# Side-chain changes in a minibinder against a DUF721 domain-containing protein

The starting binder covers a largely nonpolar surface on a DUF721 domain-containing protein from Pseudomonadota, formed by a proline-rich loop and the helices that follow it. The binder has 76 residues and three helices.

Target sequence: MAAPPKFPPTATVPRPLSIDQALHQSEPLARLGERLRDSAARLAAIVPVLPAGLVPHVRSGPVDETGWTLLAANPAVAAKLRQLVPTIDTTLQAKGWQATAIRVRIQPAGV

Starting binder sequence: HHDDDEEEERRYRRFQRRLRRMQRILDSREFDESNPEERERRRLARELIRVGQERYIAADDQDDKLFILFLLILAQ

The two are predicted to dock like this:
Amino acid sequence: MAAPPKFPPTATVPRPLSIDQALHQSEPLARLGERLRDSAARLAAIVPVLPAGLVPHVRSGPVDETGWTLLAANPAVAAKLRQLVPTIDTTLQAKGWQATAIRVRIQPAGV
Amino acid sequence: HHDDDEEEERRYRRFQRRLRRMQRILDSREFDESNPEERERRRLARELIRVGQERYIAADDQDDKLFILFLLILAQ
């Protein structure tokens, strides 16, 4: 067995984790990560049924036990999204999500 | 080469400074104690900082992912 090095290697800097690995370090963070991925996946799944001009003004919002929130940049986008909710709901269920409430809230760009 | 080791130490120190900034933001933010969603936001933000204090979370190809996540937690 070779003698250990006289100076320690760079082991004083801990091995890094990716942010995904870090989220798995505790149960609350792992659940947050799952919710974030779920919300993003829902938005991606419905983009094809949205008018192309609407897409840049829509962001995914929270998903929780009460439903899923879509964020609209302004009231006109929100009104169009609300008209599309039945289609969005059908699209999500066709892709395997369980039926859930879909809420539309207005959140101006910049946040 | 030794340059890679020195660069990693610099990244780790930047990460530690970022954690201290996150802690200062958390300490300065007021939370509505009667609102369960506000309590959960604070809890998640504290937990993210705690994991960062115990581990090293490296930025991948997208700089500041950790800080962006922290701000997202607080903005929910």

The binder's first helix meets target V13 and P14, its loop pairs backbones with target L17, and its other helices cover the stretch from target I19 to L32. All structures and outcomes here are model predictions, untested by experiment.

Each mutant is compared with the parent sequence, the best design up to that point. Residues belong to the binder unless marked as the target's.

## R55→K and I57→T

Predicted affinity falls sharply with R55→K and I57→T. In the parent's loop, R55 lies against target L17 and hydrogen-bonds to target Q25, while I57 covers target I19 and A22. Smaller, polar threonine may suit that patch poorly, but the mutant cannot be placed reliably.

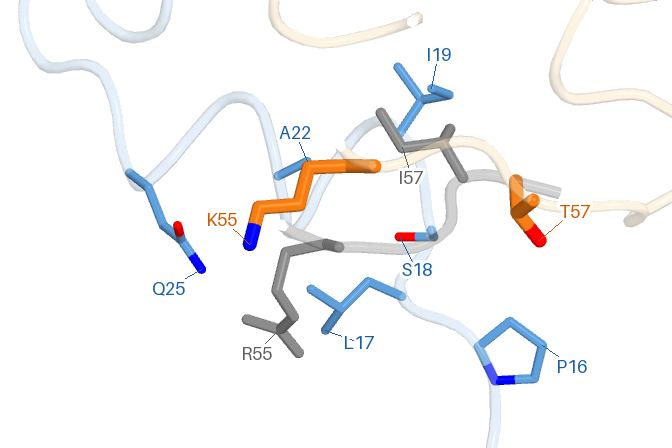
I57→T and R55→K near target L17, I19, A22 and Q25, with old side chains gray, new ones orange and target residues blue. Throughout, dashed lines are the polar contacts of just the one model drawn; only those that persist from model to model count as bonds in the text.

## R55→Y and I73→F

R55→Y with I73→F also causes a large fall in predicted affinity. Rigid rings replace the flexible arginine and the third-helix isoleucine that touches target L32. They may fit badly, although no dependable binding geometry emerges to show it.

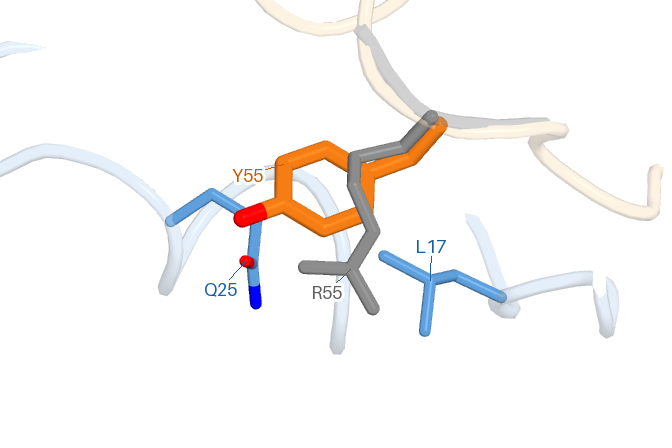
R55→Y, overlaid on the parent's pose, with target L17 and Q25.

## E9→M and E47→K

With E9→M and E47→K, predicted affinity falls steeply. E9, in the first helix, only grazes the target. E47, in the second, hydrogen-bonds to target S26 and rests on target L29. Charge reversal there is a possible cause, but the mutant's placement is uncertain.

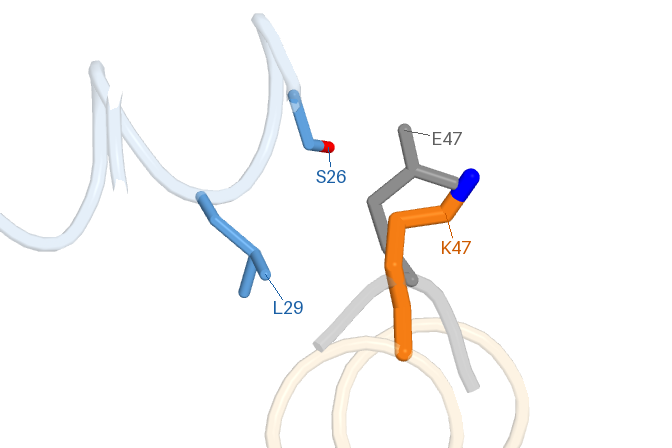
E47→K beside target S26 and L29.

## V51→M, I57→Y and L72→M

Combining V51→M, I57→Y and L72→M makes predicted affinity fall far below the parent's. Second-helix V51 sits among target A22, Q25 and L29, while third-helix L72 has no stable partner. Enlarging both 51 and 57 could crowd target A22, though no credible complex is obtained.

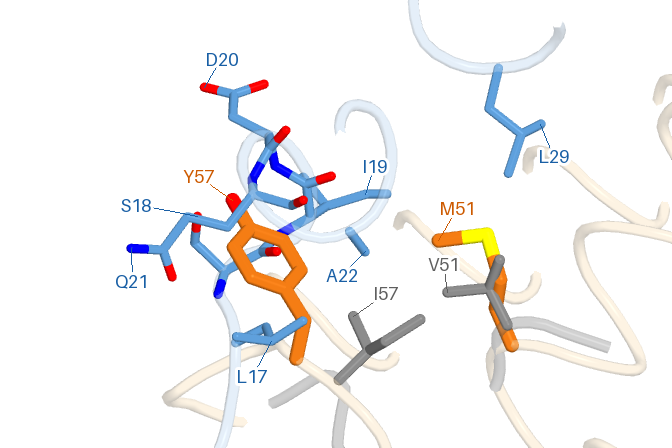
I57→Y and V51→M, overlaid on the parent's pose, near target I19, A22 and L29.

## E9→A, L66→N and Q76→P

E9→A, L66→N and Q76→P bring a large fall in predicted affinity. Third-helix L66 contacts target I19, and terminal Q76 brushes target L32. The mutant has no well-defined position on the target, so contacts do not explain the loss.

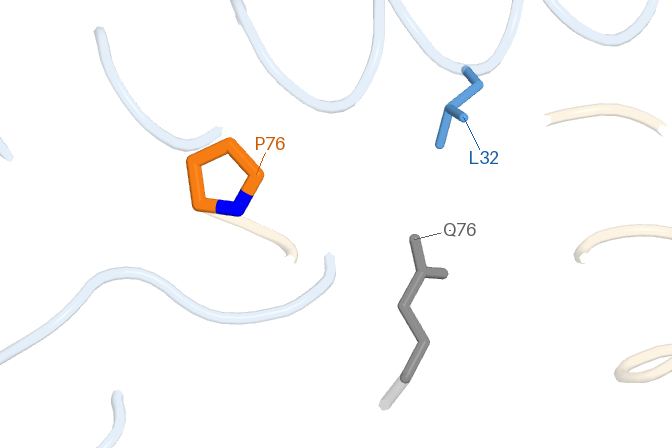
Q76→P, overlaid on the parent's pose, with target L32.

## A58→F, L66→Y and L69→Q

For A58→F, L66→Y and L69→Q, predicted affinity falls heavily. Loop residue A58 touches target P16 and bonds to the backbone of target L17, while third-helix L69 covers target I19 and L23. Added bulk or a buried amide could be costly, but the modelled arrangement is unreliable.

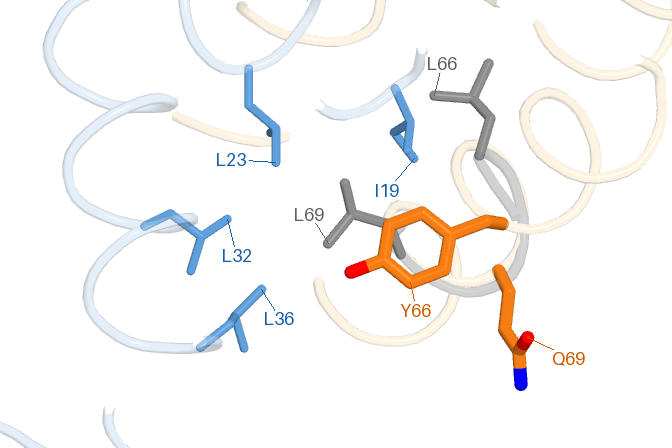
L69→Q and L66→Y, overlaid on the parent's pose, near target I19, L23 and L32.

## D5→N and L66→G

D5→N and L66→G leave predicted affinity about level, and the starting design remains the parent. N5, in the first helix, gains a faint contact with target T10. G66 gives up most of the contact with target I19, suggesting that leucine is dispensable here.

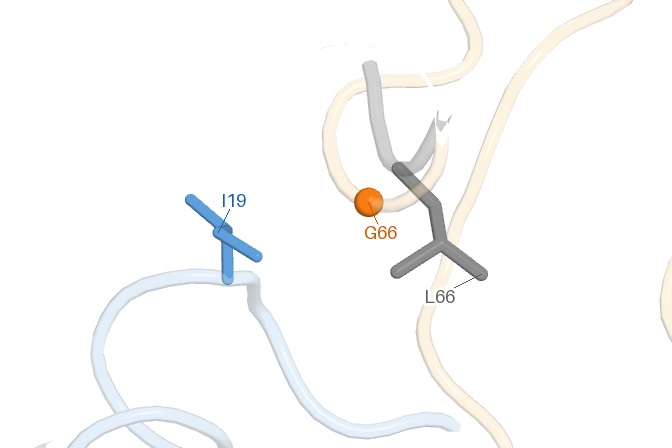
L66→G next to target I19.

## E37→R and L72→Y

Predicted affinity rises with E37→R and L72→Y. Tyrosine reaches target L36, whereas leucine had no steady partner. R37, in the second helix, only skims target D64 and T66. The ring's added packing is the likelier contributor, although neither change is isolated. This mutant becomes the parent sequence.

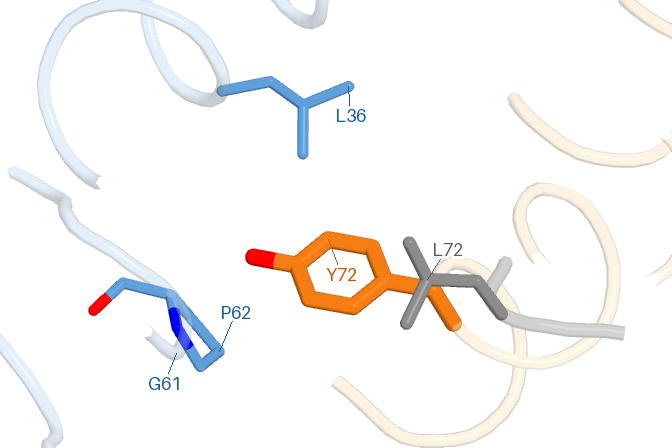
L72→Y with target L36, G61 and P62.

## V51→L, A58→E and I68→E

After V51→L, A58→E and I68→E, predicted affinity falls sharply. L51 keeps target A22 and Q25 but loses target L29. E58 retains its backbone bond but leaves target P16, a nonpolar neighbour ill suited to a charge. Third-helix position 68 has no stable partner before or after.

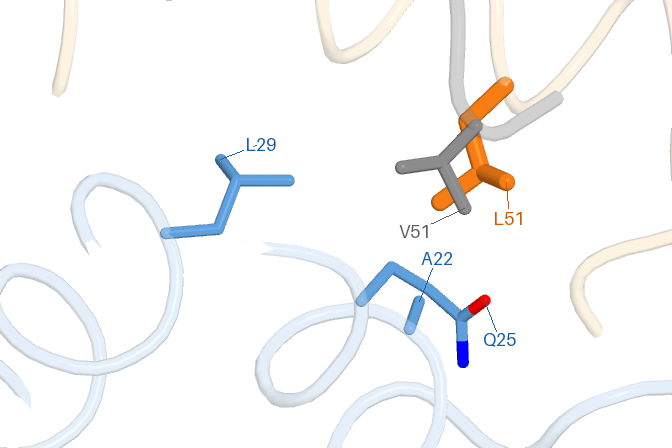
V51→L among target A22, Q25 and L29.

## E9→R, K65→F and I68→E

E9→R, K65→F and I68→E make predicted affinity rise, and all three enter the parent sequence. The binder shifts. Third-helix K65 contacted only target I19, whereas F65 also covers target G33, L36 and R37. E68 now forms a salt bridge with target R59, and position 9 still grazes target V13. The ring and the charge pair plausibly share the gain.

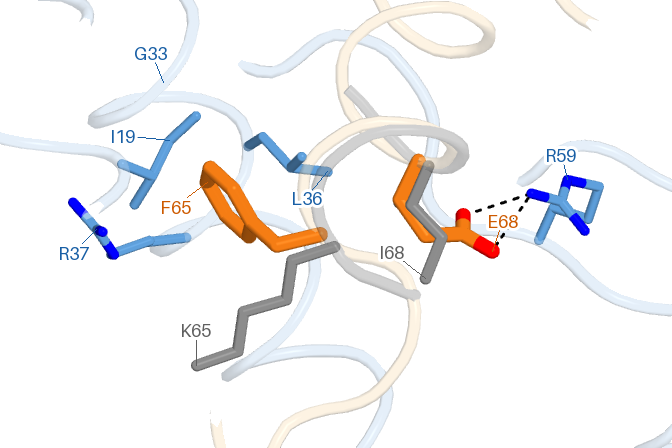
K65→F and I68→E near target I19, L36, R37 and R59, with the old binder overlaid on the new pose.

## R9→W, E47→Y and Y56→E

Under R9→W, E47→Y and Y56→E, predicted affinity falls. Loop residue Y56 lay across target V13, P14 and P16 and paired backbones with target L17; E56 keeps none of this. The binder moves, and Y12 also leaves the target loop, a release that probably matters most. W9 finds target P4, while Y47 keeps target L29 but loses the bond to target S26.

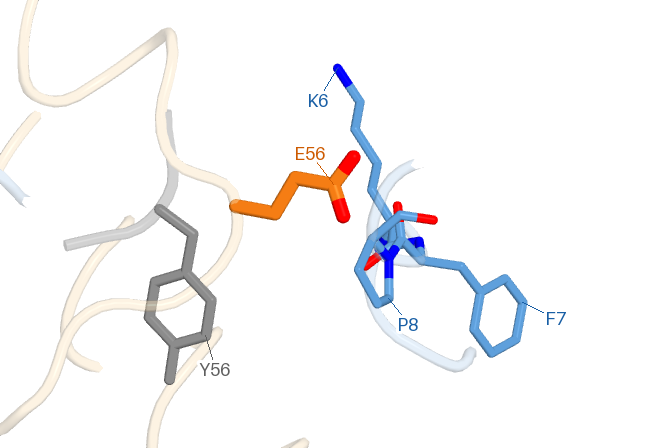
Y56→E with target K6, F7 and P8, the old binder overlaid on the new pose.

## Y56→L and A58→V

Y56→L with A58→V produces a fall in predicted affinity. Both positions lose their backbone bonds to target L17, and Y12 again detaches as the binder shifts. New contacts from R55 to target L17 and I19 apparently do not compensate. A merely hydrophobic side chain may be insufficient at 56, though valine could also be responsible.

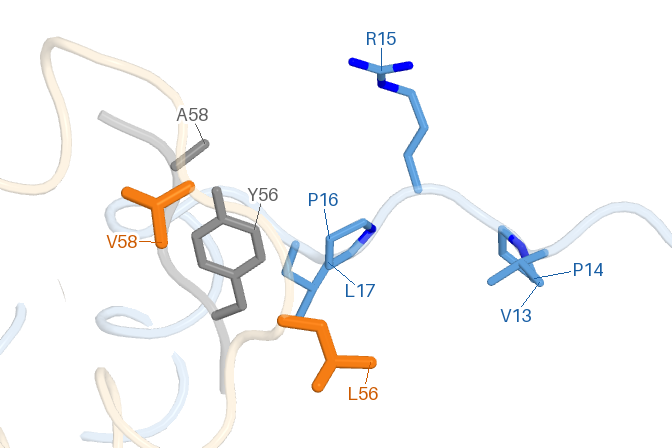
Y56→L and A58→V along the target loop from V13 to L17.

## D5→S, E68→G and L71→V

Predicted affinity falls steeply with D5→S, E68→G and L71→V. G68 cannot form the salt bridge to target R59, and glycine may also weaken the third helix, either of which could explain the loss. V71 packs against target R59, which leucine only brushed, and S5 loses a marginal contact with target P8.

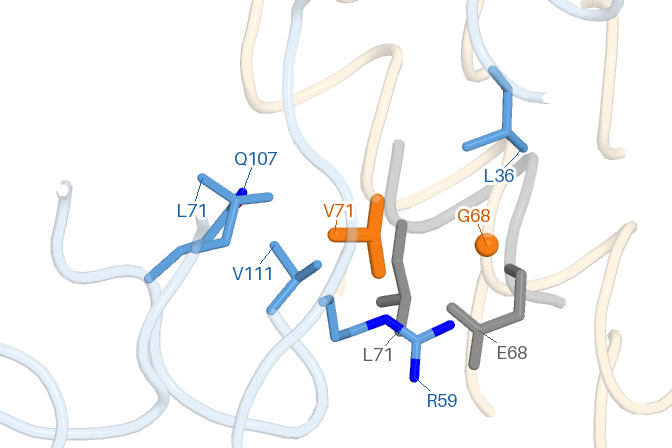
L71→V and E68→G near target L36, R59 and Q107.

## R55→N, F65→K and Y72→D

R55→N, F65→K and Y72→D lead to a large fall in predicted affinity. N55 still touches target L17, but K65 retains only target I19. Y72 contacted target L32, R35, L36, G61 and P62 and hydrogen-bonded to the backbone of target V63; D72 loses all of this, and the binder shifts. Replacing both rings with charges probably strips away important packing.

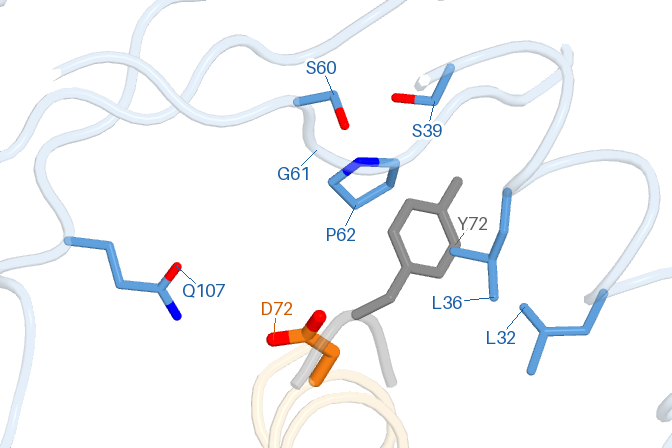
Y72→D near target L32, L36, G61 and P62.

## V51→L, Q62→G and Q76→L

With V51→L, Q62→G and Q76→L, predicted affinity rises, giving a new parent sequence. L76 keeps the glutamine's contacts with target L32 and P62, nonpolar partners that may prefer leucine. Position 51 trades target A22 for Q25, and third-helix G62 gains a faint contact with target I19. The backbone of L71 also bonds to target Q107. V51→L is thus acceptable here, which casts suspicion on A58→E in the earlier mutant, although the parents differ.

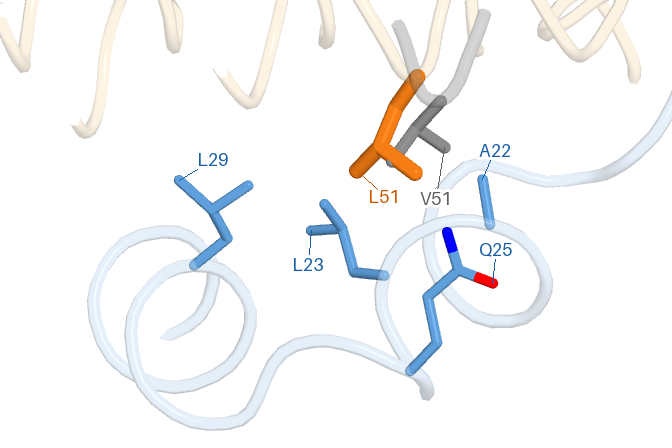
V51→L near target A22, L23, Q25 and L29.

## R9→K, R21→K and E47→L

Predicted affinity is essentially unchanged by R9→K, R21→K and E47→L, so the parent is kept. K9 holds target V13 but loses target P9. First-helix K21 touches target V111 without arginine's hydrogen bond to its backbone. L47 stays on target L29 without bonding to target S26. Both hydrogen bonds appear replaceable.

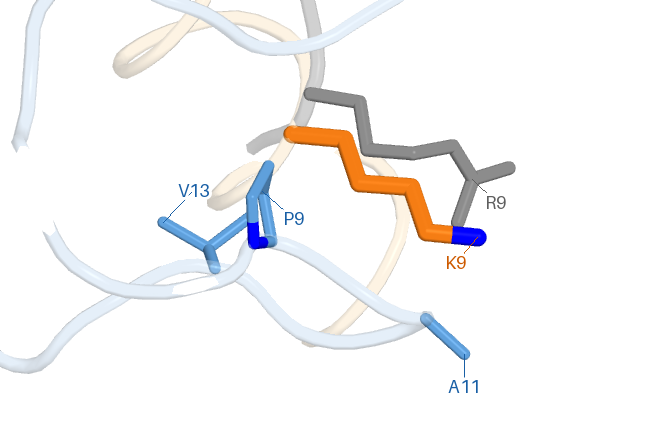
R9→K beside target P9, A11 and V13.

## The resulting design

The best design carries E9→R, E37→R, V51→L, Q62→G, K65→F, I68→E, L72→Y and Q76→L. Its predicted affinity is far above that of the starting binder, and its interface is modelled with confidence.

Final binder sequence: HHDDDEEERRRYRRFQRRLRRMQRILDSREFDESNPRERERRRLARELIRLGQERYIAADDGDDFLFELFLYILAL

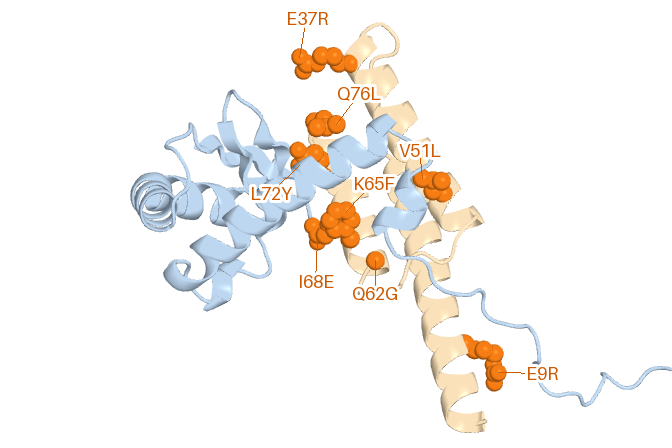
The final complex, with the target pale blue, the binder pale orange and side chains that differ from the start as orange spheres.

## What the target wants from a binder

The predictions favor a binder that holds both the target's loop and the surface around target L36, though combined changes make individual assignments inferences.

On the third helix, they favor aromatic side chains at 65 and 72, flanking target L36, and glutamate at 68, opposite target R59. Nonpolar residues at 69, 73 and 76 cover target L32, while leucine at 51 rests on target Q25.

At the target's loop, they favor tyrosines at 12 and 56 over target V13 and P14, compact isoleucine at 57 against target I19 and A22, and alanine at 58. These accompany backbone pairing with target L17. Positions 9, 21, 47 and 66 tolerate at least some substitution.

The predictions argue against charges in place of the rings at 56, 65 and 72, glycine at 68, and larger side chains at 58. Every mutant altering R55 or I57 also loses predicted affinity, so both are best retained.